Designing a minibinder against the DUF6898 domain-containing protein from Hirschia

The target treated here is the DUF6898 domain-containing protein from Hirschia, and the chemical problem it poses is one of mixed character. The site offers a nonpolar patch on its strands, and beside that a helix that carries both greasy and charged side chains. A binder must therefore cover hydrophobic surface while finding acceptable partners for charges that lie close by. The binder is a minibinder of 72 residues, altered by one or two changes at a time, and each new design is compared with the best one so far, called the reference. Both the structures and the binding outcomes described below are computed, not measured, and whether any of these designs binds in reality is unknown.

Target sequence: MSKTGQIYLEFARVGNAMEVRAIDALDGLEVSFMAPVNTPEAEITLISRQKLAYVRKRQAENRAKQEAQEAAKKPDNRRGIIV

Starting binder sequence: GLEFDSPEEAAAFYISVAARAVDDESALDEAAEELFADGEPVIRYPGGVIEFMDKEDFRRQMRLFVDAFRNQ

Computed backbone of the complex, before any changes:
């Protein structure tokens, strides 16, 4: 069976809102957001999955950008070019 | 991005923006412009950081609070 996308949710009351922390069980990636205390859990789960997907995508894009920047540097002439 | 001294002050920001948006929806756009102005759209406080994908993501989350005010 391939990977499953289980999420752990933690809630903390903050005044008239709640702070939601969502943790991807596979790699421990964590996101947070505020929601009204009466927000249905189905909506909380949807937001959590959307934010986790975005942050994961952005981290992958940053890694690819760094690799492209390093690849754009010219390799040195380690093979003994005679000039 | 925006920085607050506590999670309570960050939550108060959500509530203040939503309360203004009930009377004047341009408040959502103004808050989004402020949050996104430096290119790092995060709300930060001791013990937490909240990252937003784009301005529509921010407006969607604010709308949860606006709807809570309107539906009581």
């Amino acid at each position: 069976m391939s990977k499953t996308g289980q999420i752990y949710l933690e809630f903390a009351r903050v005044g008239n809102a709640m702070e939601v922390r969502a943790i991807d069980a596979l790699d421990g990636l964590e996101v947070s957001f505020m929601a009204p205390v009466n927000t249905p859990e189905a909506e909380i789960t949807l937001i959590s999955r959307q934010k986790l997907a975005y942050v994961r995508k952005r981290q992958a894009e940053n890694r690819a950008k760094q690799e492209a920047q390093e690849a754009a540097k010219k390799p040195d002439n380690r093979r003994g070019i005679i000039v | 991005g925006l920085e607050f001294d506590s999670p309570e002050e960050a939550a108060a920001f959500y509530i203040s923006v939503a309360a203004r948006a009930v009377d004047d929806e341009s408040a959502l756009d103004e808050a989004a412009e402020e949050l996104f102005a430096d290119g790092e759209p995060v709300i930060r406080y001791p013990g937490g950081v909240i990252e937003f994908m784009d301005k529509e993501d921010f407006r969607r989350q604010m709308r949860l609070f606006v709807d809570a005010f309107r539906n009581q």

On the target, the strands contribute Ala12, Val14, Ala17, Glu19, Arg21, Ser32, Phe33, Met34, Ala35 and Pro36, and the helices contribute Glu43, Ile47, Lys51, Tyr54, Val55 and Arg58. The starting binder meets this surface with three elements. Its helix 1 places Pro7, Glu8 and Ala11 against target Val14, with Ala11 and Tyr14 reaching target Met34. Its strands bring Tyr45 to target Glu19, Ile50 to target Ser32 and Phe33, and Glu51 to target Lys51, Tyr54 and Arg58. Its helix 3 supplies Asp57, which forms a salt bridge with target Lys51, and then Leu64, Phe65 and Ala68, which all touch target Pro36. This starting binder is the first reference.

The first design carries two changes, Ala11→Val in helix 1 and Gln61→Arg in helix 3. Together they likely leave complex formation unaffected. Ala11 lies against target Val14 and Met34, and the larger valine keeps both neighbors and adds target Ala17. Gln61 makes only light contact with target Phe33 and Lys51, whereas Arg61 rests against target Ile47. Binder Glu51 loses its contact with target Tyr54 in the same model. The small gains and the small loss may simply offset one another. The reference is unchanged.

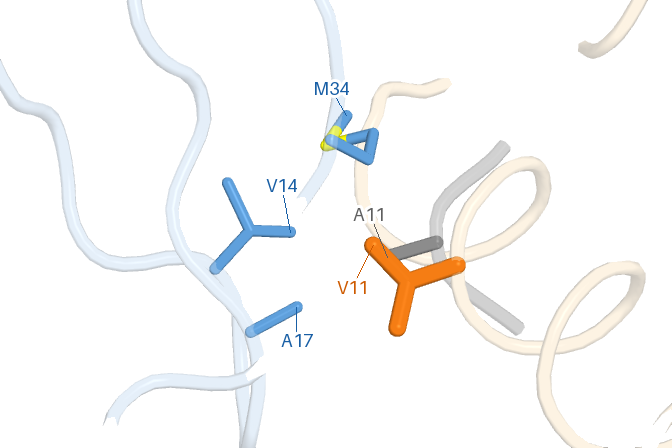
Close-up of Ala11→Val, with the old side chain in gray, the new one in orange, and target residues Val14, Ala17 and Met34 in blue. Each close-up shows one of several predicted models, with close polar atoms joined by dashes; some don't hold up in repeat predictions, and the text doesn't count them.

The next design combines Ile50→Pro in strand 3 with Asp57→Glu in helix 3. Ile50→Pro with Asp57→Glu: a far worse binder, by prediction. Ile50 covers target Ser32 and Phe33, while Pro50 has no lasting contact with the target at all. Asp57 holds a salt bridge with target Lys51, and the longer Glu57 only grazes that lysine and target Gln50. Binder Glu51 also gives up its salt bridge with target Arg58. The loss of both a nonpolar contact and charge pairing plausibly accounts for the drop, but the two changes come together and neither can be blamed alone. The reference is kept.

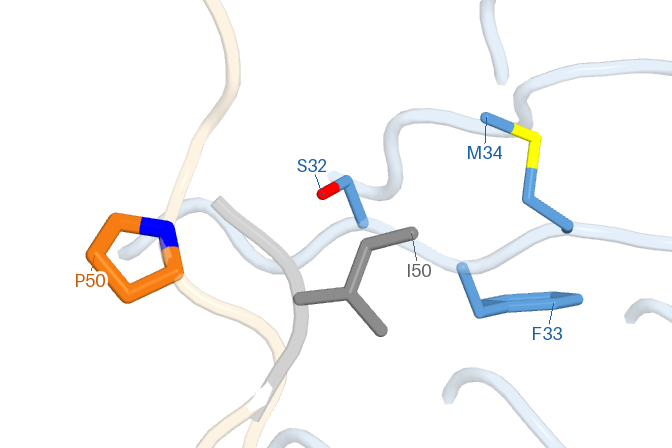
Close-up of Ile50→Pro, with target residues Ser32, Phe33 and Met34 drawn.

A single change follows in strand 3, Glu51→Leu. The Glu51→Leu variant is predicted to bind the target about as well as the reference. Glu51 contributes a backbone hydrogen bond to target Lys51, contacts with target Tyr54 and Arg58, and a salt bridge with that arginine. Leu51 retains the backbone hydrogen bond and the contact with Tyr54 but has no charge to offer Arg58. It seems that the salt bridge adds little net benefit here, perhaps because a nonpolar side chain is also at ease beside the tyrosine. The reference stays as it was.

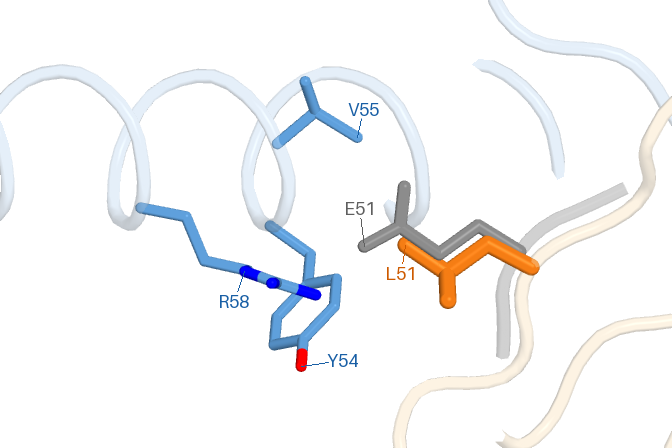
Close-up of Glu51→Leu, with target residues Tyr54, Val55 and Arg58 drawn.

Two changes at separate places come next, Pro7→Leu near the start of helix 1 and Met53→Glu in the loop after strand 3. Versus the reference, this pair is predicted to bind better. Pro7 touches only target Val14, whereas Leu7 reaches Val14, Glu19 and Met34. At position 53 both methionine and glutamate lie against target Tyr54, so the contact there is much the same. Tyr45 of the binder gives up its contact with Met34. The wider nonpolar contact of Leu7 is a reasonable source of the gain, but the design does not separate it from the change at position 53. Both changes are carried forward, and this design becomes the reference.

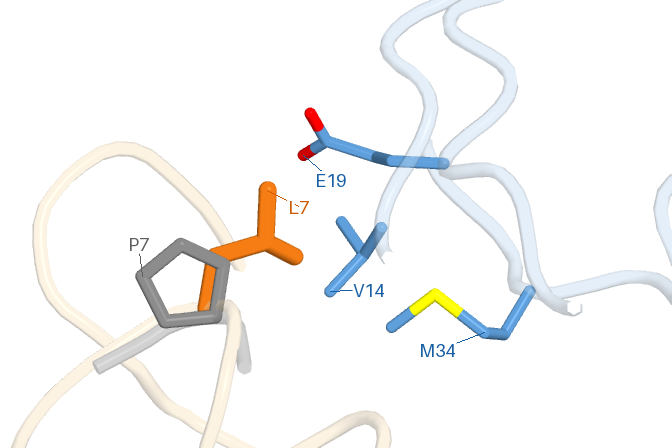
Close-up of Pro7→Leu, with target residues Val14, Glu19 and Met34 drawn.

With Leu7 and Glu53 in place, the next design makes the change Phe52→Asp in strand 3. Phe52→Asp likely disfavors complex formation. Phe52 has only slight contact with target Lys51 and Tyr54, and Asp52 gains a salt bridge with that lysine. Tyr45 of the binder also recovers its contact with target Met34. On contacts alone the change looks favorable, so they do not explain the result; one possibility is that a large nonpolar side chain is needed at this position for reasons beyond its direct touch on the target. The reference is not replaced.

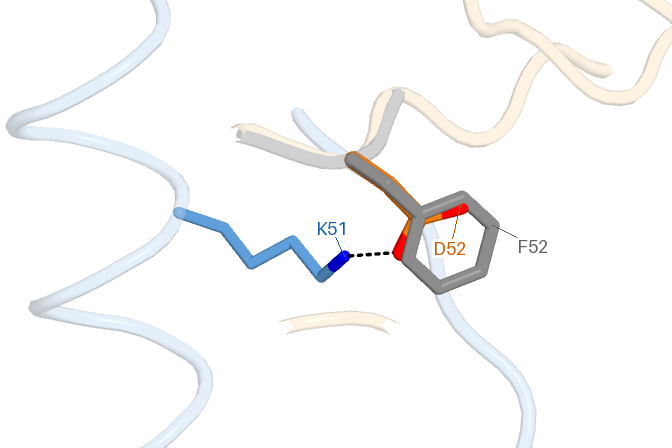
Close-up of Phe52→Asp, with target residue Lys51 drawn.

Attention moves to the far end of helix 3, close to the binder's C-terminus, with the change Phe69→Leu. Phe69→Leu: a better binder, by prediction. Neither the phenylalanine nor the leucine has a lasting contact with the target, and no other contact shifts noticeably. The contacts therefore give no reason for the improvement. Any effect is presumably indirect, and the model does not show what it is. Leu69 is carried forward, joining Leu7 and Glu53 in a new reference.

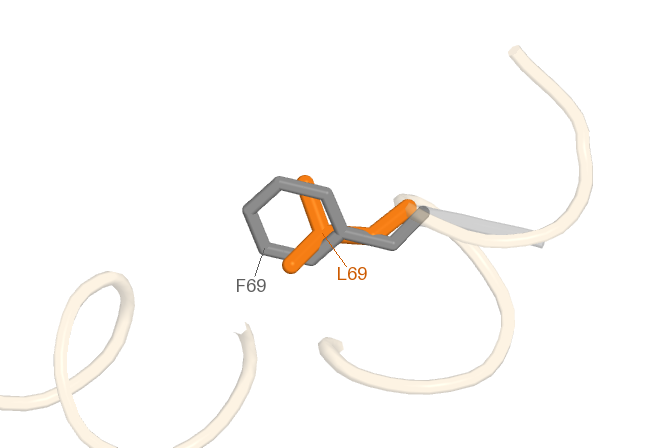
Close-up of Phe69→Leu, with no target residue near enough to be drawn.

Further back in helix 3, the next design makes the change Phe65→Leu. The Phe65→Leu variant is predicted to bind the target far worse. Phe65 spans target Ala17, Met34, Ala35 and Pro36, the broadest nonpolar contact made by any single binder residue. Leu65 keeps only Pro36. Leucine is also nonpolar, so the likely deficit is one of size and reach: the smaller side chain leaves much of the patch uncovered. Phe65 remains in the reference.

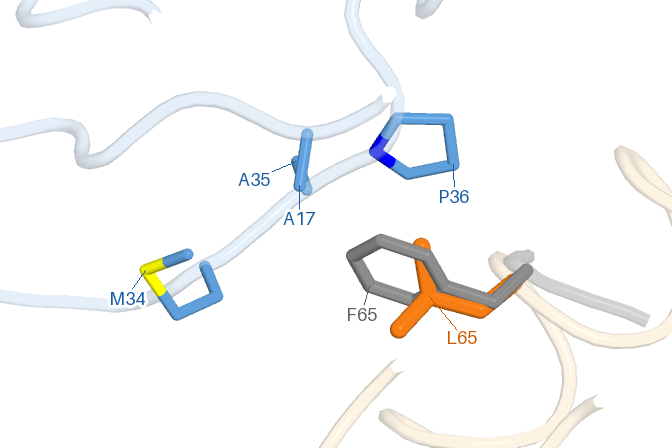
Close-up of Phe65→Leu, with target residues Ala17, Met34, Ala35 and Pro36 drawn.

In helix 1, the next design makes the change Tyr14→Leu. Versus the reference, Tyr14→Leu is predicted to bind worse. Both side chains lie against target Met34, and binder Glu51 even gains a contact with target Tyr54. What the leucine lacks is the broad aromatic ring, which may cover the methionine more fully than a smaller aliphatic group can. The list of contacts does not itself show this, so the reason is tentative. Tyr14 is retained.

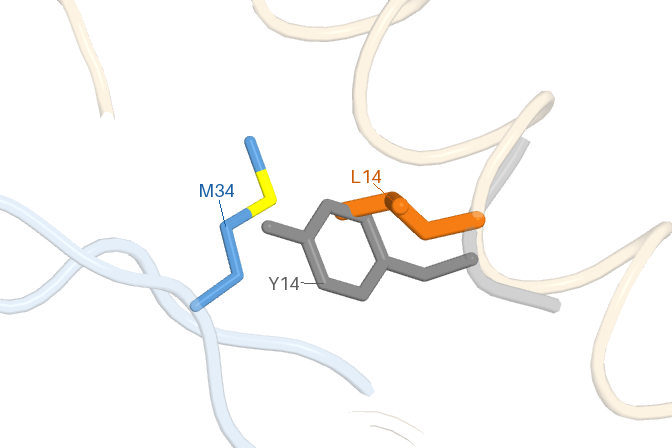
Close-up of Tyr14→Leu, with target residue Met34 drawn.

The loop position is varied alone in the following design, Glu53→Arg, which reverses the charge. Glu53→Arg likely leaves complex formation unaffected. Arg53 lies against target Tyr54 just as Glu53 does, and binder Glu51 adds a contact with the same tyrosine. Since the main partner is an uncharged aromatic residue, the sign of the charge at position 53 appears to matter little. The reference keeps Glu53.

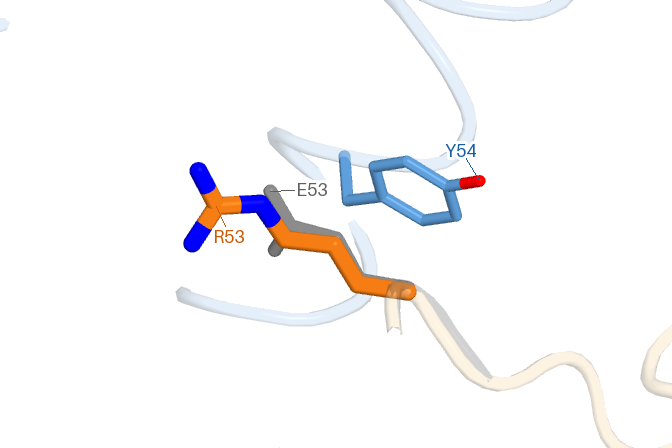
Close-up of Glu53→Arg, with target residue Tyr54 drawn.

Another design pairs Glu8→Val in helix 1 with Glu53→Met in the loop, the latter restoring the residue of the starting binder. Glu8→Val with Glu53→Met: a worse binder, by prediction. Val8 keeps the contact with target Val14 that Glu8 makes, and Met53 keeps target Tyr54 while adding Val55. Nothing in these contacts accounts for the loss. Both changes replace a charged side chain with a nonpolar one, but which of them does the harm cannot be told. The reference stands.

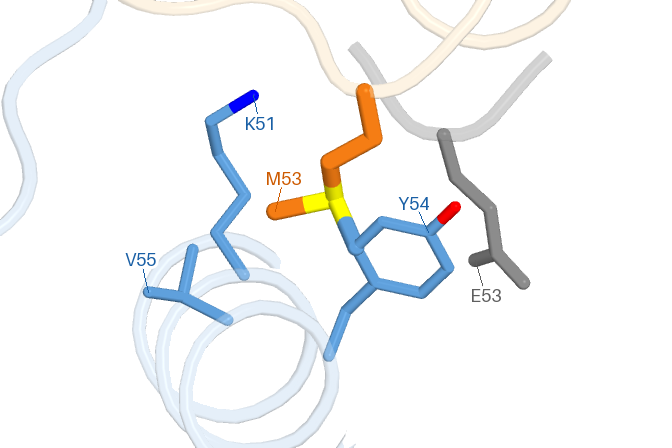
Close-up of Glu53→Met, with target residues Lys51, Tyr54 and Val55 drawn.

Two nearby residues change together in the next design, Glu51→Tyr in strand 3 and Glu53→Pro in the loop. The variant with both changes is predicted to bind the target about as well as the reference. Glu51 in the reference makes a backbone hydrogen bond to target Lys51 and a salt bridge with target Arg58. Tyr51 keeps the first, loses the second, and lies against target Tyr54 and Val55 instead. Pro53 still touches Tyr54, and binder Glu40 now forms a salt bridge with Arg58. Nonpolar and aromatic contact, together with this replacement charge, may compensate for the lost pairing. The reference is unchanged.

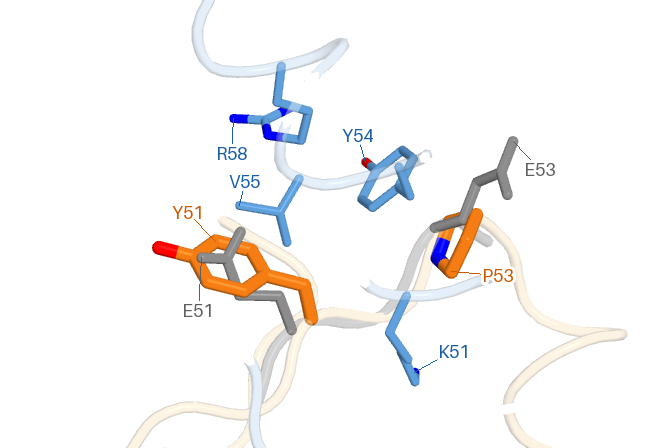
Close-up of Glu51→Tyr and Glu53→Pro, with target residues Lys51, Tyr54, Val55 and Arg58 drawn.

Position 51 is then varied by itself, with the change Glu51→Pro. Versus the reference, Glu51→Pro is predicted to bind equally well. Pro51 preserves the backbone hydrogen bond to target Lys51 and gains contacts with target Tyr54 and Val55, while the salt bridge with target Arg58 disappears. As with leucine at this position, nonpolar contact seems able to stand in for the charge. Glu51 stays in the reference.

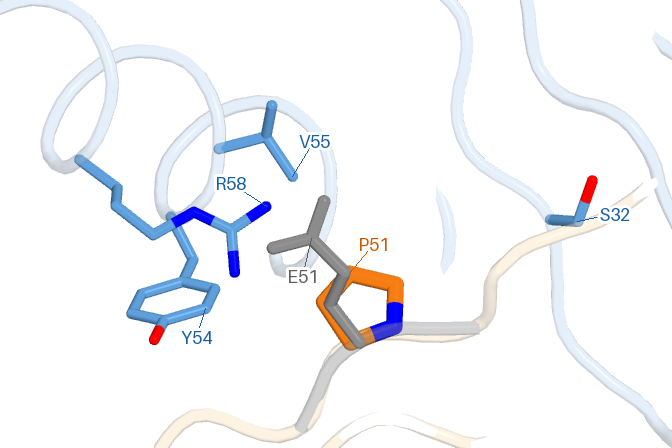
Close-up of Glu51→Pro, with target residues Ser32, Tyr54, Val55 and Arg58 drawn.

The neighboring strand residue is revisited with the change Phe52→His. Phe52→His likely disfavors complex formation. His52 only brushes target Lys51, and the slight contact that Phe52 has with target Tyr54 is gone. Like aspartate at this position, histidine is more polar than phenylalanine, and that shared property may be what is poorly tolerated; the small difference in contact hardly explains it. Phe52 is kept.

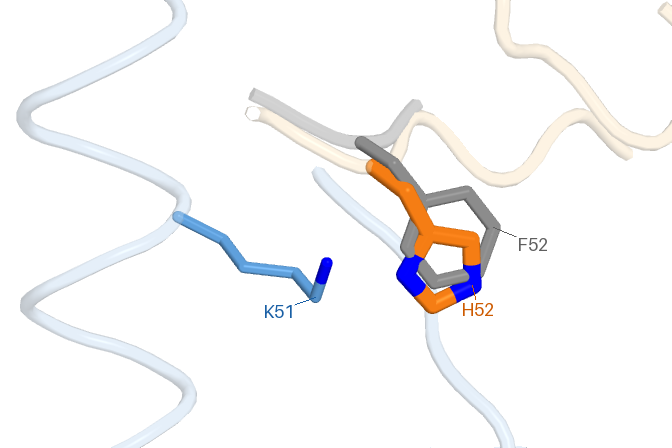
Close-up of Phe52→His, with target residue Lys51 drawn.

Near the end of helix 3, the next design makes the change Ala68→Ser. Ala68→Ser: no change in binding, by prediction. Both residues rest against target Pro36. Serine is nearly as small as alanine, so the added hydroxyl probably finds room without disturbing this contact. The reference keeps Ala68.

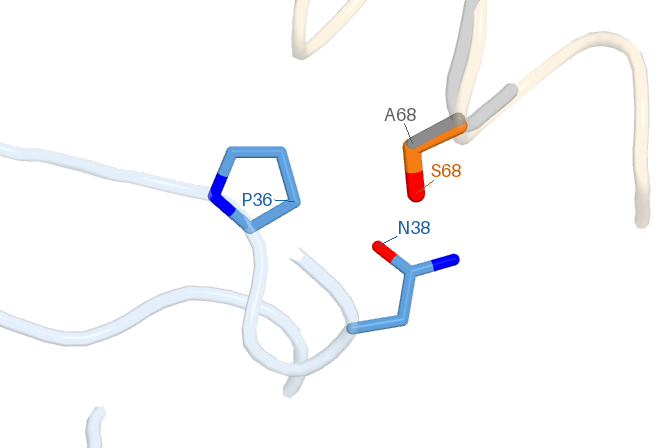
Close-up of Ala68→Ser, with target residues Pro36 and Asn38 drawn.

A further pair joins Tyr14→Lys in helix 1 to Glu53→Asp in the loop. The variant with both changes is predicted to bind the target far worse. Asp53 gains a salt bridge with target Lys51 and a backbone hydrogen bond to target Tyr54, and binder Arg60 adds a hydrogen bond to target Gln50. In helix 1, Lys14 still touches target Met34, but Leu7 loses that methionine. A charged side chain suits this nonpolar surface poorly, which may outweigh the new polar contacts, although the pairing leaves the blame unproven. The reference is retained.

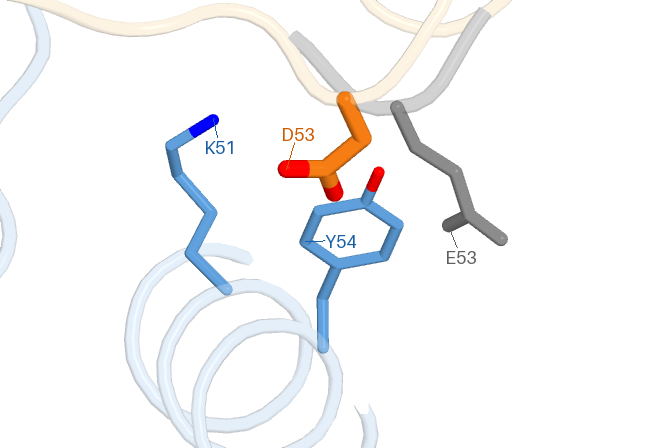
Close-up of Glu53→Asp, with target residues Lys51 and Tyr54 drawn.

Two changes in strand 3 follow, Val49→Ala and Glu51→Asp. Versus the reference, the pair is predicted to bind equally well. Val49 and Ala49 each make only faint contact with target Ser32. Asp51 keeps both the backbone hydrogen bond to target Lys51 and the salt bridge with target Arg58, as expected from a residue of the same charge. The backbone hydrogen bond from binder Gly47 to target Arg21 is lost, apparently at little cost. The reference does not change.

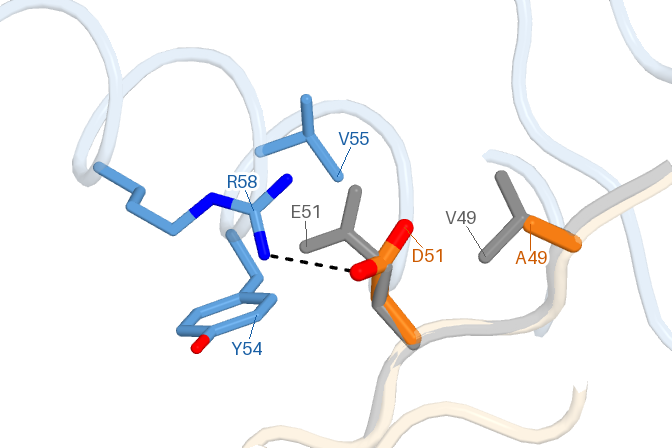
Close-up of Glu51→Asp and Val49→Ala, with target residues Tyr54, Val55 and Arg58 drawn.

Helix 3 is tested again at its broadest contact, with the change Phe65→Met. Phe65→Met likely disfavors complex formation. Met65 holds on to target Ala17, Ala35 and Pro36 but not Met34, and binder Ala11 loses Met34 as well. Methionine covers more of the patch than leucine does, and its predicted loss is the smaller of the two, which suggests that coverage by this side chain matters. Phe65 stays.

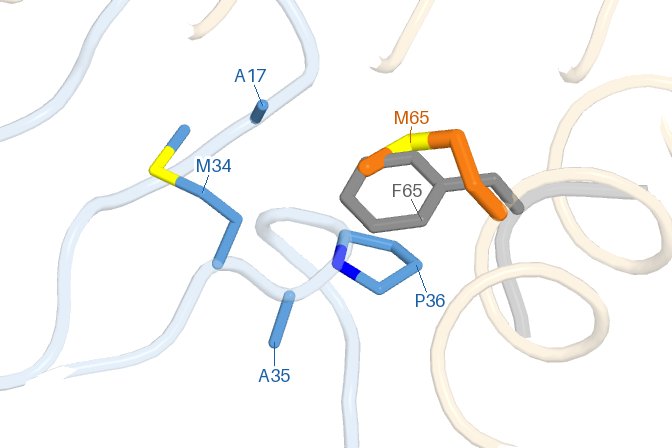
Close-up of Phe65→Met, with target residues Ala17, Met34, Ala35 and Pro36 drawn.

The next design combines Glu53→Arg in the loop with Phe65→Tyr in helix 3. Glu53→Arg with Phe65→Tyr: a far worse binder, by prediction. Tyr65 keeps all four target neighbors of Phe65 and adds a hydrogen bond to the backbone of target Ala35, while Arg53 stays against target Tyr54. Binder Ala11 loses target Met34. Because Glu53→Arg alone makes no predicted difference, the harm most likely comes from Tyr65, whose added polar hydroxyl may be unwelcome in a largely nonpolar setting. The reference is left as it was.

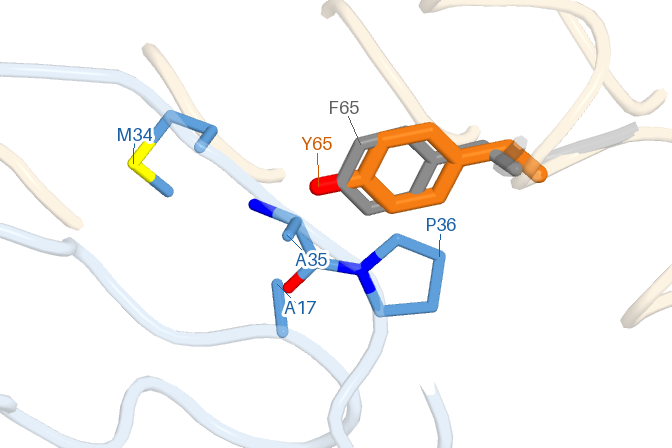
Close-up of Phe65→Tyr, with target residues Ala17, Met34, Ala35 and Pro36 drawn.

The best design overall is therefore the starting binder with three changes, Pro7→Leu, Met53→Glu and Phe69→Leu, and it is predicted to bind far better than the starting binder.

Final binder sequence: GLEFDSLEEAAAFYISVAARAVDDESALDEAAEELFADGEPVIRYPGGVIEFEDKEDFRRQMRLFVDALRNQ

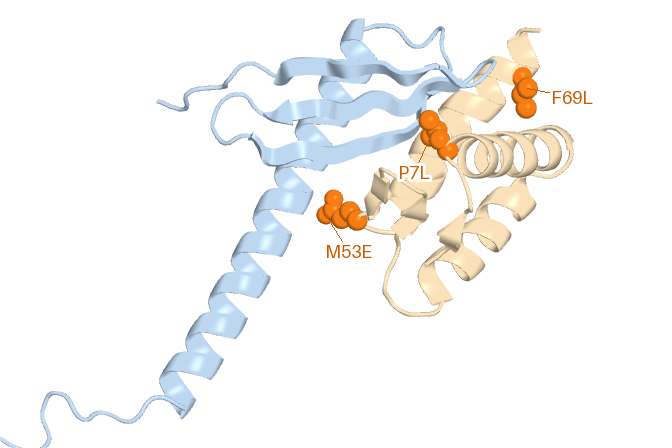
The whole final complex, with the target in pale blue, the binder in pale orange, and the side chains that differ from the starting binder as orange spheres.

Taken together, the predictions favor a binder that covers the nonpolar strand patch with large, well-placed hydrophobic side chains. Position 65 is the clearest case: phenylalanine spans target Ala17, Met34, Ala35 and Pro36, and leucine, methionine and, most likely, tyrosine all fall short of it. Position 14 favors tyrosine over leucine against target Met34, and lysine there is suspect, though it is tested only alongside a second change. Leucine at position 7 widens the contact with Val14 and Met34, but its benefit is never separated from that of Glu53. At position 52 the predictions favor phenylalanine over aspartate and histidine, even though it hardly touches the target, and at position 69 they favor leucine for reasons the contacts do not reveal.

The charged edge is more forgiving. Position 51 accepts leucine or proline alone, and tyrosine or aspartate in company, so the salt bridge with target Arg58 appears dispensable while the backbone hydrogen bond to target Lys51 persists throughout. Position 53 tolerates arginine as well as glutamate beside target Tyr54. Positions 11 and 68 also accept modest changes. What the predictions advise against is trimming or adding polarity to the aromatic residue at position 65, placing polar groups at position 52, and assuming that a new salt bridge or hydrogen bond will repay lost hydrophobic fit. Replacing Ile50 with proline while lengthening Asp57 is also best avoided, although which of the two matters more remains open.